Minibinder replacements against a glyoxalase-family protein

A phenylalanine in one of the target's loops stands out at this site, with several hydrophobic side chains of the starting binder gathered around it. The target is a glyoxalase/bleomycin resistance protein/dioxygenase from the Terrabacteria group, and the binder is a helical chain of 74 residues. Every structure and every conclusion about binding here comes from computation, not measurement.

Target sequence: MTDSPAPGLHLQPMVHVQQMEPAVAFYEALGATVLHGSRDGDFVMLRIGDSQLGLLAHPPNPEQNEGTVELNFDTADDLAAVQTRLAAAGVTIVAPANDTGFGQQLQVATPDGLLVKINRLEPDRYR

Starting binder: MSSEEVEELREVIRELLERIVKNGNDIDEEDARLFSKLLKYAVRHGFVSVFQEVLSEFKNSRLYWIFWNLYLAL

Here is the predicted structure of the unmutated complex.
């Protein structure tokens, strides 16, 4: 692990769409480019600015706590530390930082009740 | 790769994803390595679309996030 990766949370939302082709075209008009996936497939990853935006061509799954817009962040930061800082700032913790075998996830809520998922990448696990 | 071999790959991927979902979107380290090996194999041989087709059966954004992060690590 490097000693000082750039700290902070980076946007990586996922948006559930009804039809992939029109959705991709819309985001391309906003300046996005396709990083991965077929324009008529079930999953497309886009780049817009310095951020990534995932598109999923199926309904959100409430059993997985998915909304139509999943306001996701990714981070290299340790999520136990992030959770402590956010809790001290009064942020509602919906699901505490949890190691999922592929990395950590922390779920928090905005004051308006929007679920926010924060994921930690753990590339060393895949060597 | 023959169509029979593609179907075998599809089934191996499906069984792995079923274990992940059954275990609350969690897996042990051995299955995490298997996921990575299967993805590396699919990328090397041009079968990433097969992986995505099987992913689409699960309607689970967490599995796509795992896939994307493993893909980035290749």
């Amino acid at each position: 692990m490097t000693d000082s990766p750039a700290p902070g949370l980076h946007l990586q939302p996922m948006v559930h769409v009804q039809q992939m082709e029109p959705a991709v075209a819309f985001y391309e008009a906003l300046g996005a480019t396709v990083l991965h996936g077929s324009r008529d497939g079930d999953f497309v990853m886009l780049r817009i600015g310095d951020s990534q935006l995932g598109l999923l061509a199926h309904p959100p799954n409430p059993e997985q706590n998915e909304g139509t817009v999943e306001l996701n962040f990714d981070t290299a930061d340790d999520l136990a530390a992030v959770q402590t800082r956010l809790a001290a700032a009064g942020v509602t913790i919906v699901a505490p930082a949890n190691d999922t075998g592929f990395g950590q996830q922390l779920q928090v809520a905005t004051p308006d009740g929007l679920l926010v998922k924060i994921n930690r990448l753990e590339p060393d696990r895949y060597r | 790769m023959s169509s029979e071999e593609v179907e075998e790959l599809r089934e191996v991927i499906r069984e792995l994803l079923e274990r992940i979902v059954k275990n609350g979107n969690d897996i042990d380290e051995e299955d995490a390595r298997l996921f990575s090996k299967l993805l590396k194999y699919a990328v090397r041989h041009g079968f990433v679309s097969v992986f995505q087709e099987v992913l689409s059966e699960f309607k689970n954004s967490r599995l796509y996030w795992i896939f994307w992060n493993l893909y980035l690590a290749l």

That phenylalanine is the target's Phe102. The binder's fourth helix reaches it and also lies across neighbouring strands of the target. Each candidate is made from, and compared with, the best design so far, called the template.

After replacing His45 with Asn in the binder's second helix, the predicted affinity is about the same. Neither side chain makes steady contact with the target, so there is presumably little to gain or lose. The starting design remains the template.

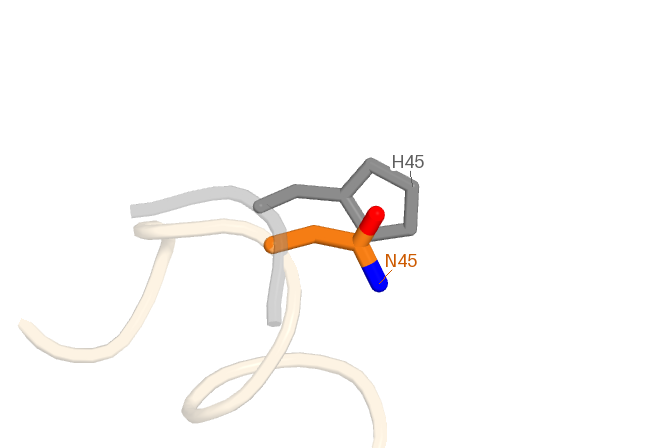
His45 to Asn, with no target residue close enough to draw; in the close-ups, old side chains are gray, new ones orange and target residues blue. In every panel, a dashed line is a polar contact in that particular model; the description keeps to bonds found in a majority of the models.

I'd call Ser61 to His, Leu70 to Tyr and Tyr71 to Ser, combined in the fourth helix, a heavy loss for predicted binding. No reliable pose emerges. In the template, Ser61 hydrogen-bonds to the target's Glu66 and Glu70, Leu70 rests on its Phe102 and Tyr126, and Tyr71 on its His36. Larger rings may not fit the first two places, and serine may not fill the third, but the effects cannot be separated.

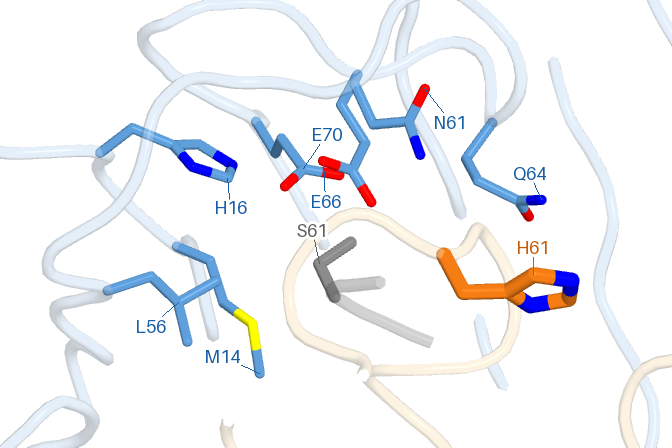
Ser61 to His, laid onto the earlier design's pose, near target Asn61, Gln64, Glu66 and Glu70.

The Leu72 to Glu candidate, changed late in the fourth helix, probably binds about equally in the model. Leucine only grazes the target's Gln52, whereas glutamate hydrogen-bonds to it. Elsewhere, the binder's Lys59 trades a backbone hydrogen bond with target Asn61 for a salt bridge with target Asp42. The new polar contacts bring no net gain, and the template stands.

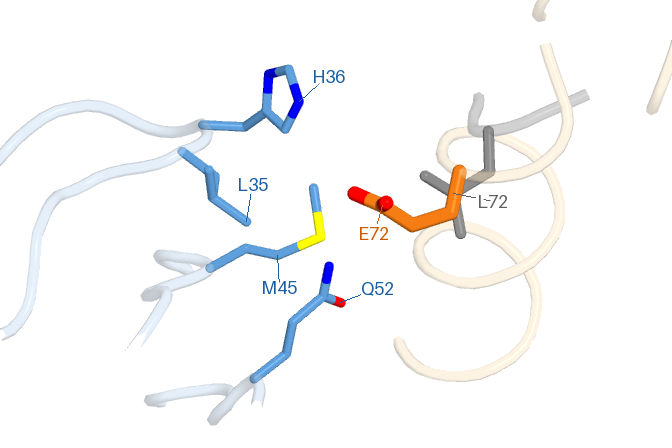
Leu72 to Glu beside target Leu35, His36, Met45 and Gln52.

Combining Phe35 to Val and Lys40 to Val in the second helix with Phe67 to His in the fourth appears highly detrimental to predicted binding. The model finds no trustworthy placement. In the template, Phe35 lies against the target's Phe102 and Phe67 against its Phe43, while Lys40 hardly reaches its Arg127. Lost aromatic packing is a plausible cause, though no replacement is tested alone.

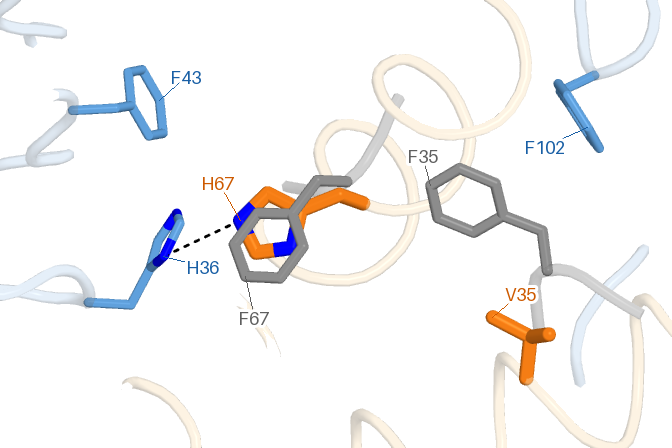
Phe67 to His and Phe35 to Val with target His36, Phe43 and Phe102.

All told, the candidate with the loop replacements Asp26 to Asn, Ile27 to Ala and Lys59 to His is predicted to bind more strongly. Asn26 still rests on target Thr100 but lacks the aspartate's hydrogen bond to the Gly101 backbone. Ala27 keeps contact with target Phe102 and adds a backbone-to-backbone hydrogen bond with Gly101, perhaps because a small side chain lets the loops approach. His59, like the lysine, meets target His58 and bonds through its backbone to Asn61. The credit is shared, and all three replacements enter the template.

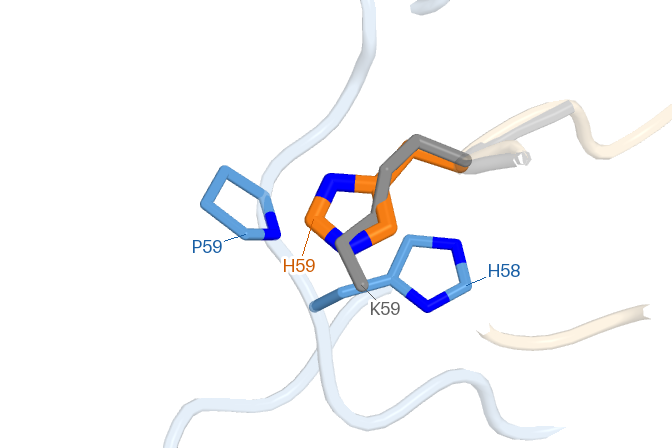
Lys59 to His beside target His58 and Pro59.

Were the binder to take on Ser36 to Val in its second helix, the predicted result would be an improvement in binding. Serine scarcely touches the target's Tyr126, while valine packs against it, and the binder's Trp65 gains packing on target Gln12. A small hydrophobic side chain seems to suit the tyrosine ring better than a hydroxyl does. Val36 is carried forward.

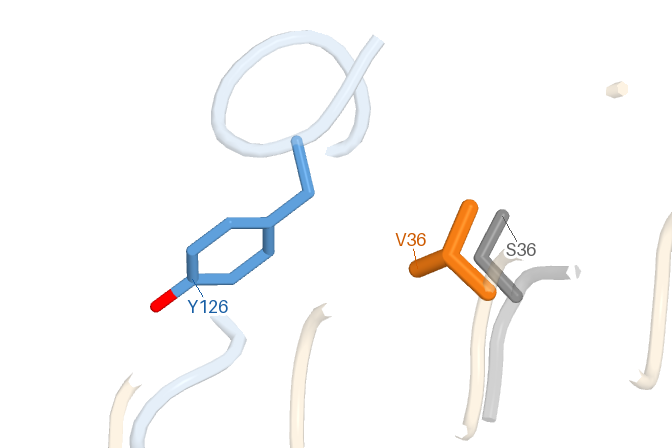
Ser36 to Val beside target Tyr126.

After Ala27 to Glu in the loop, with Glu29 to Arg and Arg33 to Asn in the second helix, the predicted affinity is much lower. Ala27, whose backbone now pairs with target Thr100, gives way to a glutamate that hydrogen-bonds to Thr100 and pairs with the Gly101 backbone. The binder's Asn25 loses target Gln64, and its Asn26 loses Thr100. Glu29 only brushed target Tyr126, but Arg29 lies against target Arg125, where like charges may repel. Asn33 keeps the arginine's contact with Tyr126. The template is unchanged.

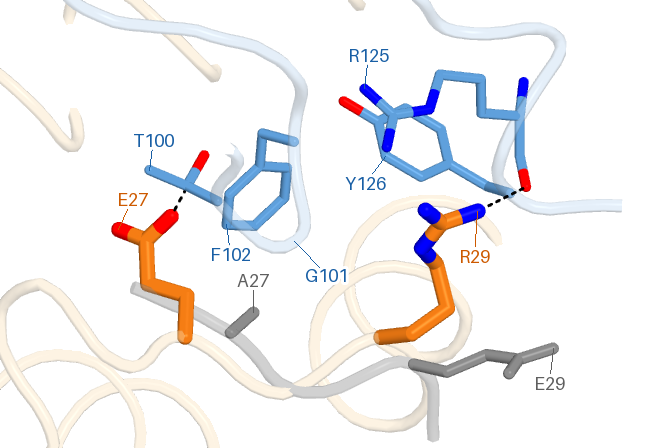
Ala27 to Glu and Glu29 to Arg with target Thr100, Gly101, Phe102, Arg125 and Tyr126.

I'd call Arg62 to Glu, Ile66 to Phe and Asn69 to Leu, all in the fourth helix, a major setback for predicted binding. Position 62 exchanges a hydrogen bond to target Asn119 for one to Gln105 and a salt bridge with Lys117. Phe66 extends the isoleucine's contact with target Phe102 to Thr100. Leu69 gives up a hydrogen bond to target Gln12 and rests on Asp74 and Leu121. Binder residues 59 to 61 meanwhile lose contacts with the target's Asn61, Gln64 and Glu66, suggesting that the helix shifts at a cost the new contacts cannot repay.

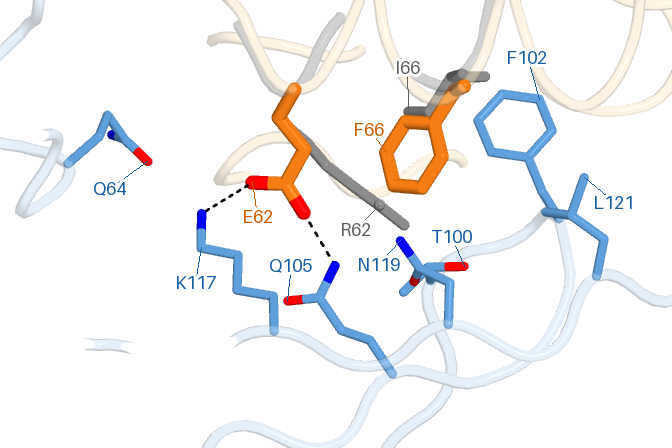
Arg62 to Glu and Ile66 to Phe with target Thr100, Phe102, Gln105, Lys117 and Asn119.

The candidate with Ala27 to Lys in the loop and Ala32 to Gly in the second helix probably binds far worse, by the model's account. Lys27 touches target Asp99 but loses the alanine's hold on Thr100 and Phe102. Ala32 nestles among target Gly101, Phe102 and Tyr126, which glycine hardly reaches, and glycine also tends to destabilize helices. The binder's Asn25 and Asn26 again lose their partners. Either replacement could be responsible.

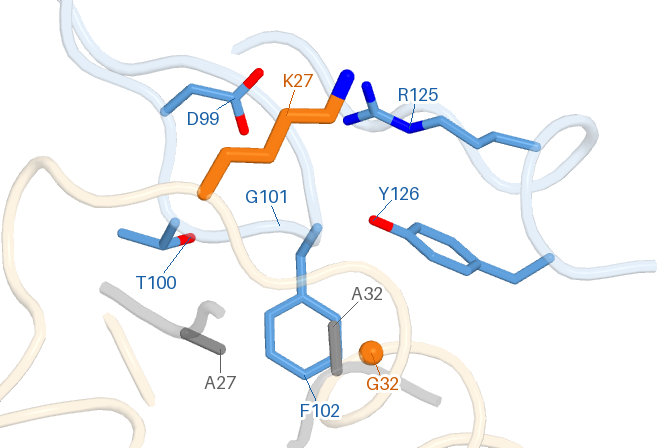
Ala32 to Gly and Ala27 to Lys with target Asp99, Thr100, Gly101, Phe102 and Tyr126.

Pairing Gln52 to Glu in the third helix with Trp68 to Ser in the fourth appears beneficial to predicted binding. Position 52 is marginal to the interface with either residue. Trp68 lies on the target's Phe43 and Met45; serine keeps Phe43 and hydrogen-bonds to target His36, as the binder's Tyr71 stops doing so. The binder's Tyr64 gains packing on target Asp42, and its Leu72 on target Leu35. Removing the bulky ring may let the helix settle, although neither replacement is isolated. Both join the template.

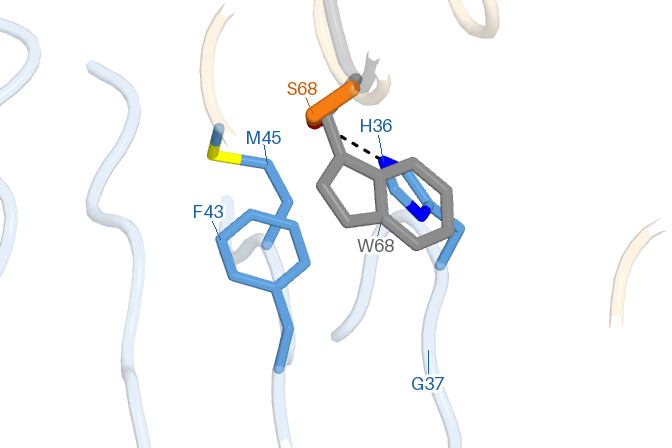
Trp68 to Ser with target His36, Gly37, Phe43 and Met45.

All told, the candidate with Lys40 to Val in the second helix and Phe67 to Ser in the fourth is predicted to bind much more weakly. Lys40 loses only a glancing contact with target Arg127. Phe67, now against target His36, becomes a serine with no steady contact, and the binder's Tyr64 loses its hydrogen bond to target Asp42. The missing ring is the likelier cause, but both candidates that remove it also carry Val40.

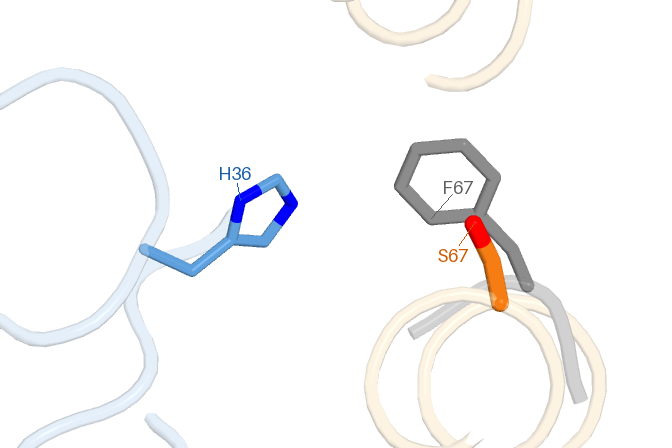
Phe67 to Ser beside target His36.

Were the binder to take on His59 to Gly and Asn60 to Ser, in the loop before the fourth helix, the predicted result would be a large loss of binding. His59 rests on target His58 and bonds through its backbone to Asn61, while glycine offers only a backbone bond to His58. Ser60 lacks the asparagine's packing on target Gln64. Smaller side chains and a more flexible backbone may together loosen this loop.

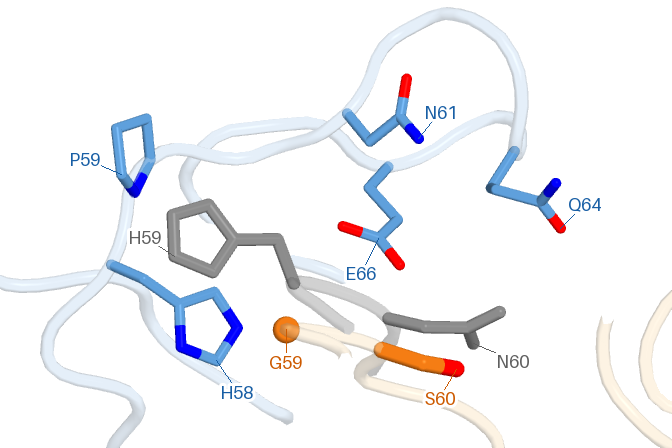
His59 to Gly and Asn60 to Ser with target His58, Pro59, Asn61, Gln64 and Glu66.

After Tyr64 to Asp in the fourth helix, the predicted affinity is far lower. Tyrosine spans the target's Asp42, Phe43, Leu56 and His58 and hydrogen-bonds to Asp42. Aspartate still touches Phe43 and Leu56 and bonds to His58, but loses Asp42. A short, charged side chain is probably a poor match for a hydrophobic patch bordered by another acid.

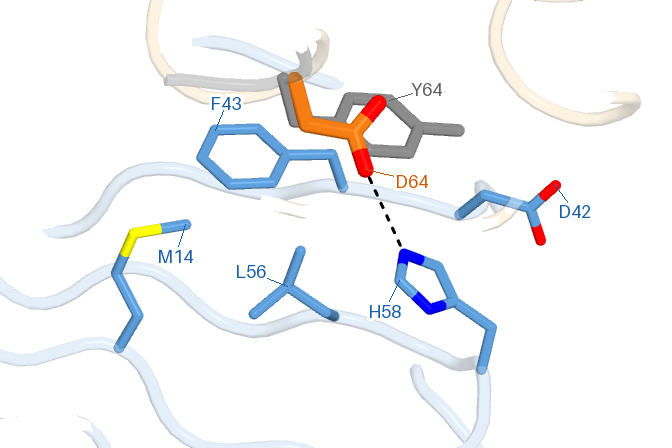
Tyr64 to Asp with target Asp42, Phe43, Leu56 and His58.

I'd call the loop replacement Ala27 to Glu, this time alone, a severe loss for predicted binding. As before, glutamate hydrogen-bonds to target Thr100, keeps Phe102 and moves the backbone pairing from Thr100 to Gly101. The binder's Asn25, Asn26 and Arg33 lose contacts with target Gln64, Thr100 and Tyr126, respectively. The loop seems to accommodate glutamate at its neighbours' expense, so this replacement could also account for the earlier loss in combination.

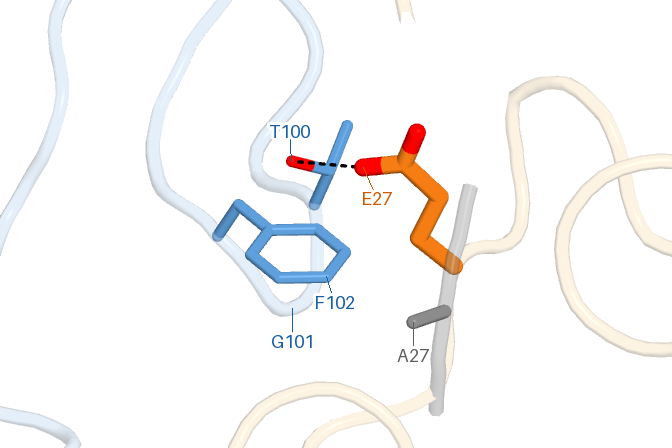
Ala27 to Glu with target Thr100, Gly101 and Phe102.

The candidate with Ala32 to Asp in the second helix and Ser56 to Tyr in the third probably binds much worse, according to the prediction. Asp32 hydrogen-bonds to the target's Phe102 backbone but loses the alanine's packing on Gly101 and Tyr126. Tyr56 keeps the serine's contact with target Asp42 and adds His58. Binder residues 25 to 27 all lose contacts, which hints that a charge at nearby position 32 is disruptive, though Tyr56 may contribute.

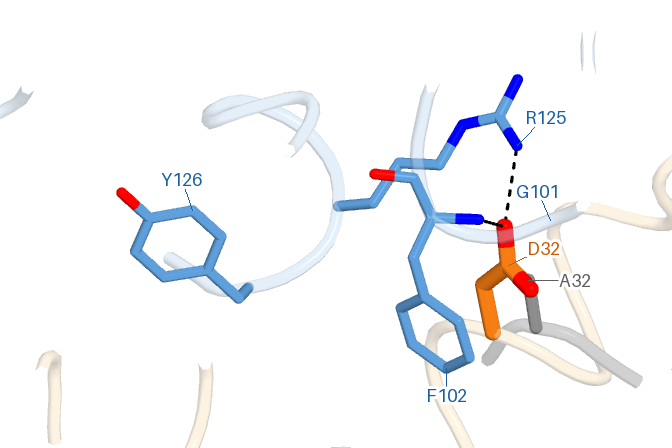
Ala32 to Asp with target Gly101, Phe102, Arg125 and Tyr126.

The loop replacement Ala27 to His appears strongly detrimental to predicted binding. Histidine touches target Gly101 but gives up the backbone bond to Thr100 and the packing on Phe102. As with glutamate and lysine, the binder's Asn25 and Asn26 lose their partners. Since the original isoleucine left those neighbours engaged, the trouble is probably bulk combined with polarity.

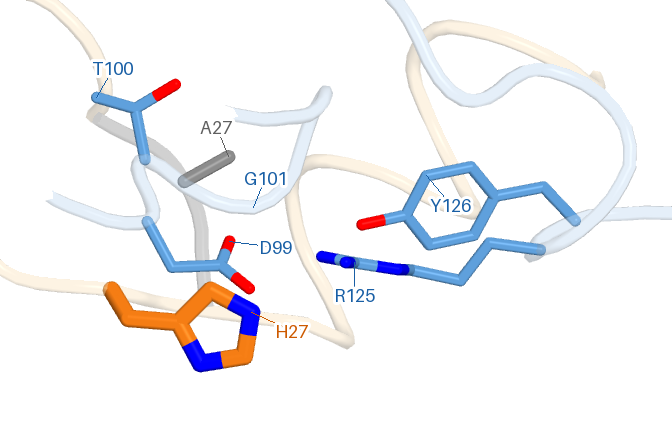
Ala27 to His, with the old binder laid onto the new pose, near target Asp99, Thr100, Gly101 and Tyr126.

The best design overall carries Asp26 to Asn, Ile27 to Ala, Ser36 to Val, Gln52 to Glu, Lys59 to His and Trp68 to Ser. It is predicted to bind far better than the starting design, and its interface is modelled with confidence.

Final binder: MSSEEVEELREVIRELLERIVKNGNNADEEDARLFVKLLKYAVRHGFVSVFEEVLSEFHNSRLYWIFSNLYLAL

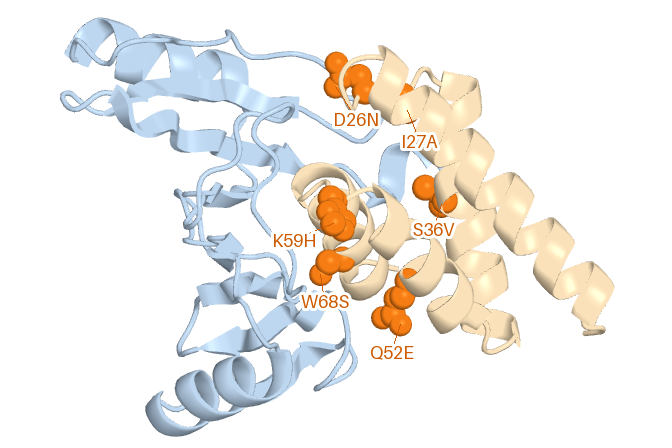
The whole final complex, with the target pale blue, the binder pale orange and the side chains that differ from the start shown as orange spheres.

Around the target's Phe102 and Tyr126, the predictions favor close, nonpolar packing: alanine at binder positions 27 and 32 and valine at 36, supported by Phe35, Ile66 and Leu70. Across the target's strands, they favor the binder's Tyr64 over Phe43 and Leu56, its Phe67 on His36, and a small hydrogen-bonding residue at 68. The binder's Trp65, never varied, covers target Asn119 and Leu121. At the target loop from His58 to Glu66, the favored binder residues are His59, Asn60 and Ser61.

The clearest things to avoid are bulky polar or charged residues at binder position 27 and aspartate at 64. With less certainty, because the replacements came in groups, the predictions also disfavor glycine or aspartate at 32, removing the phenylalanine at 35 or 67, and trimming 59 and 60. They do not reward a new hydrogen bond or salt bridge when existing contacts are displaced to make it.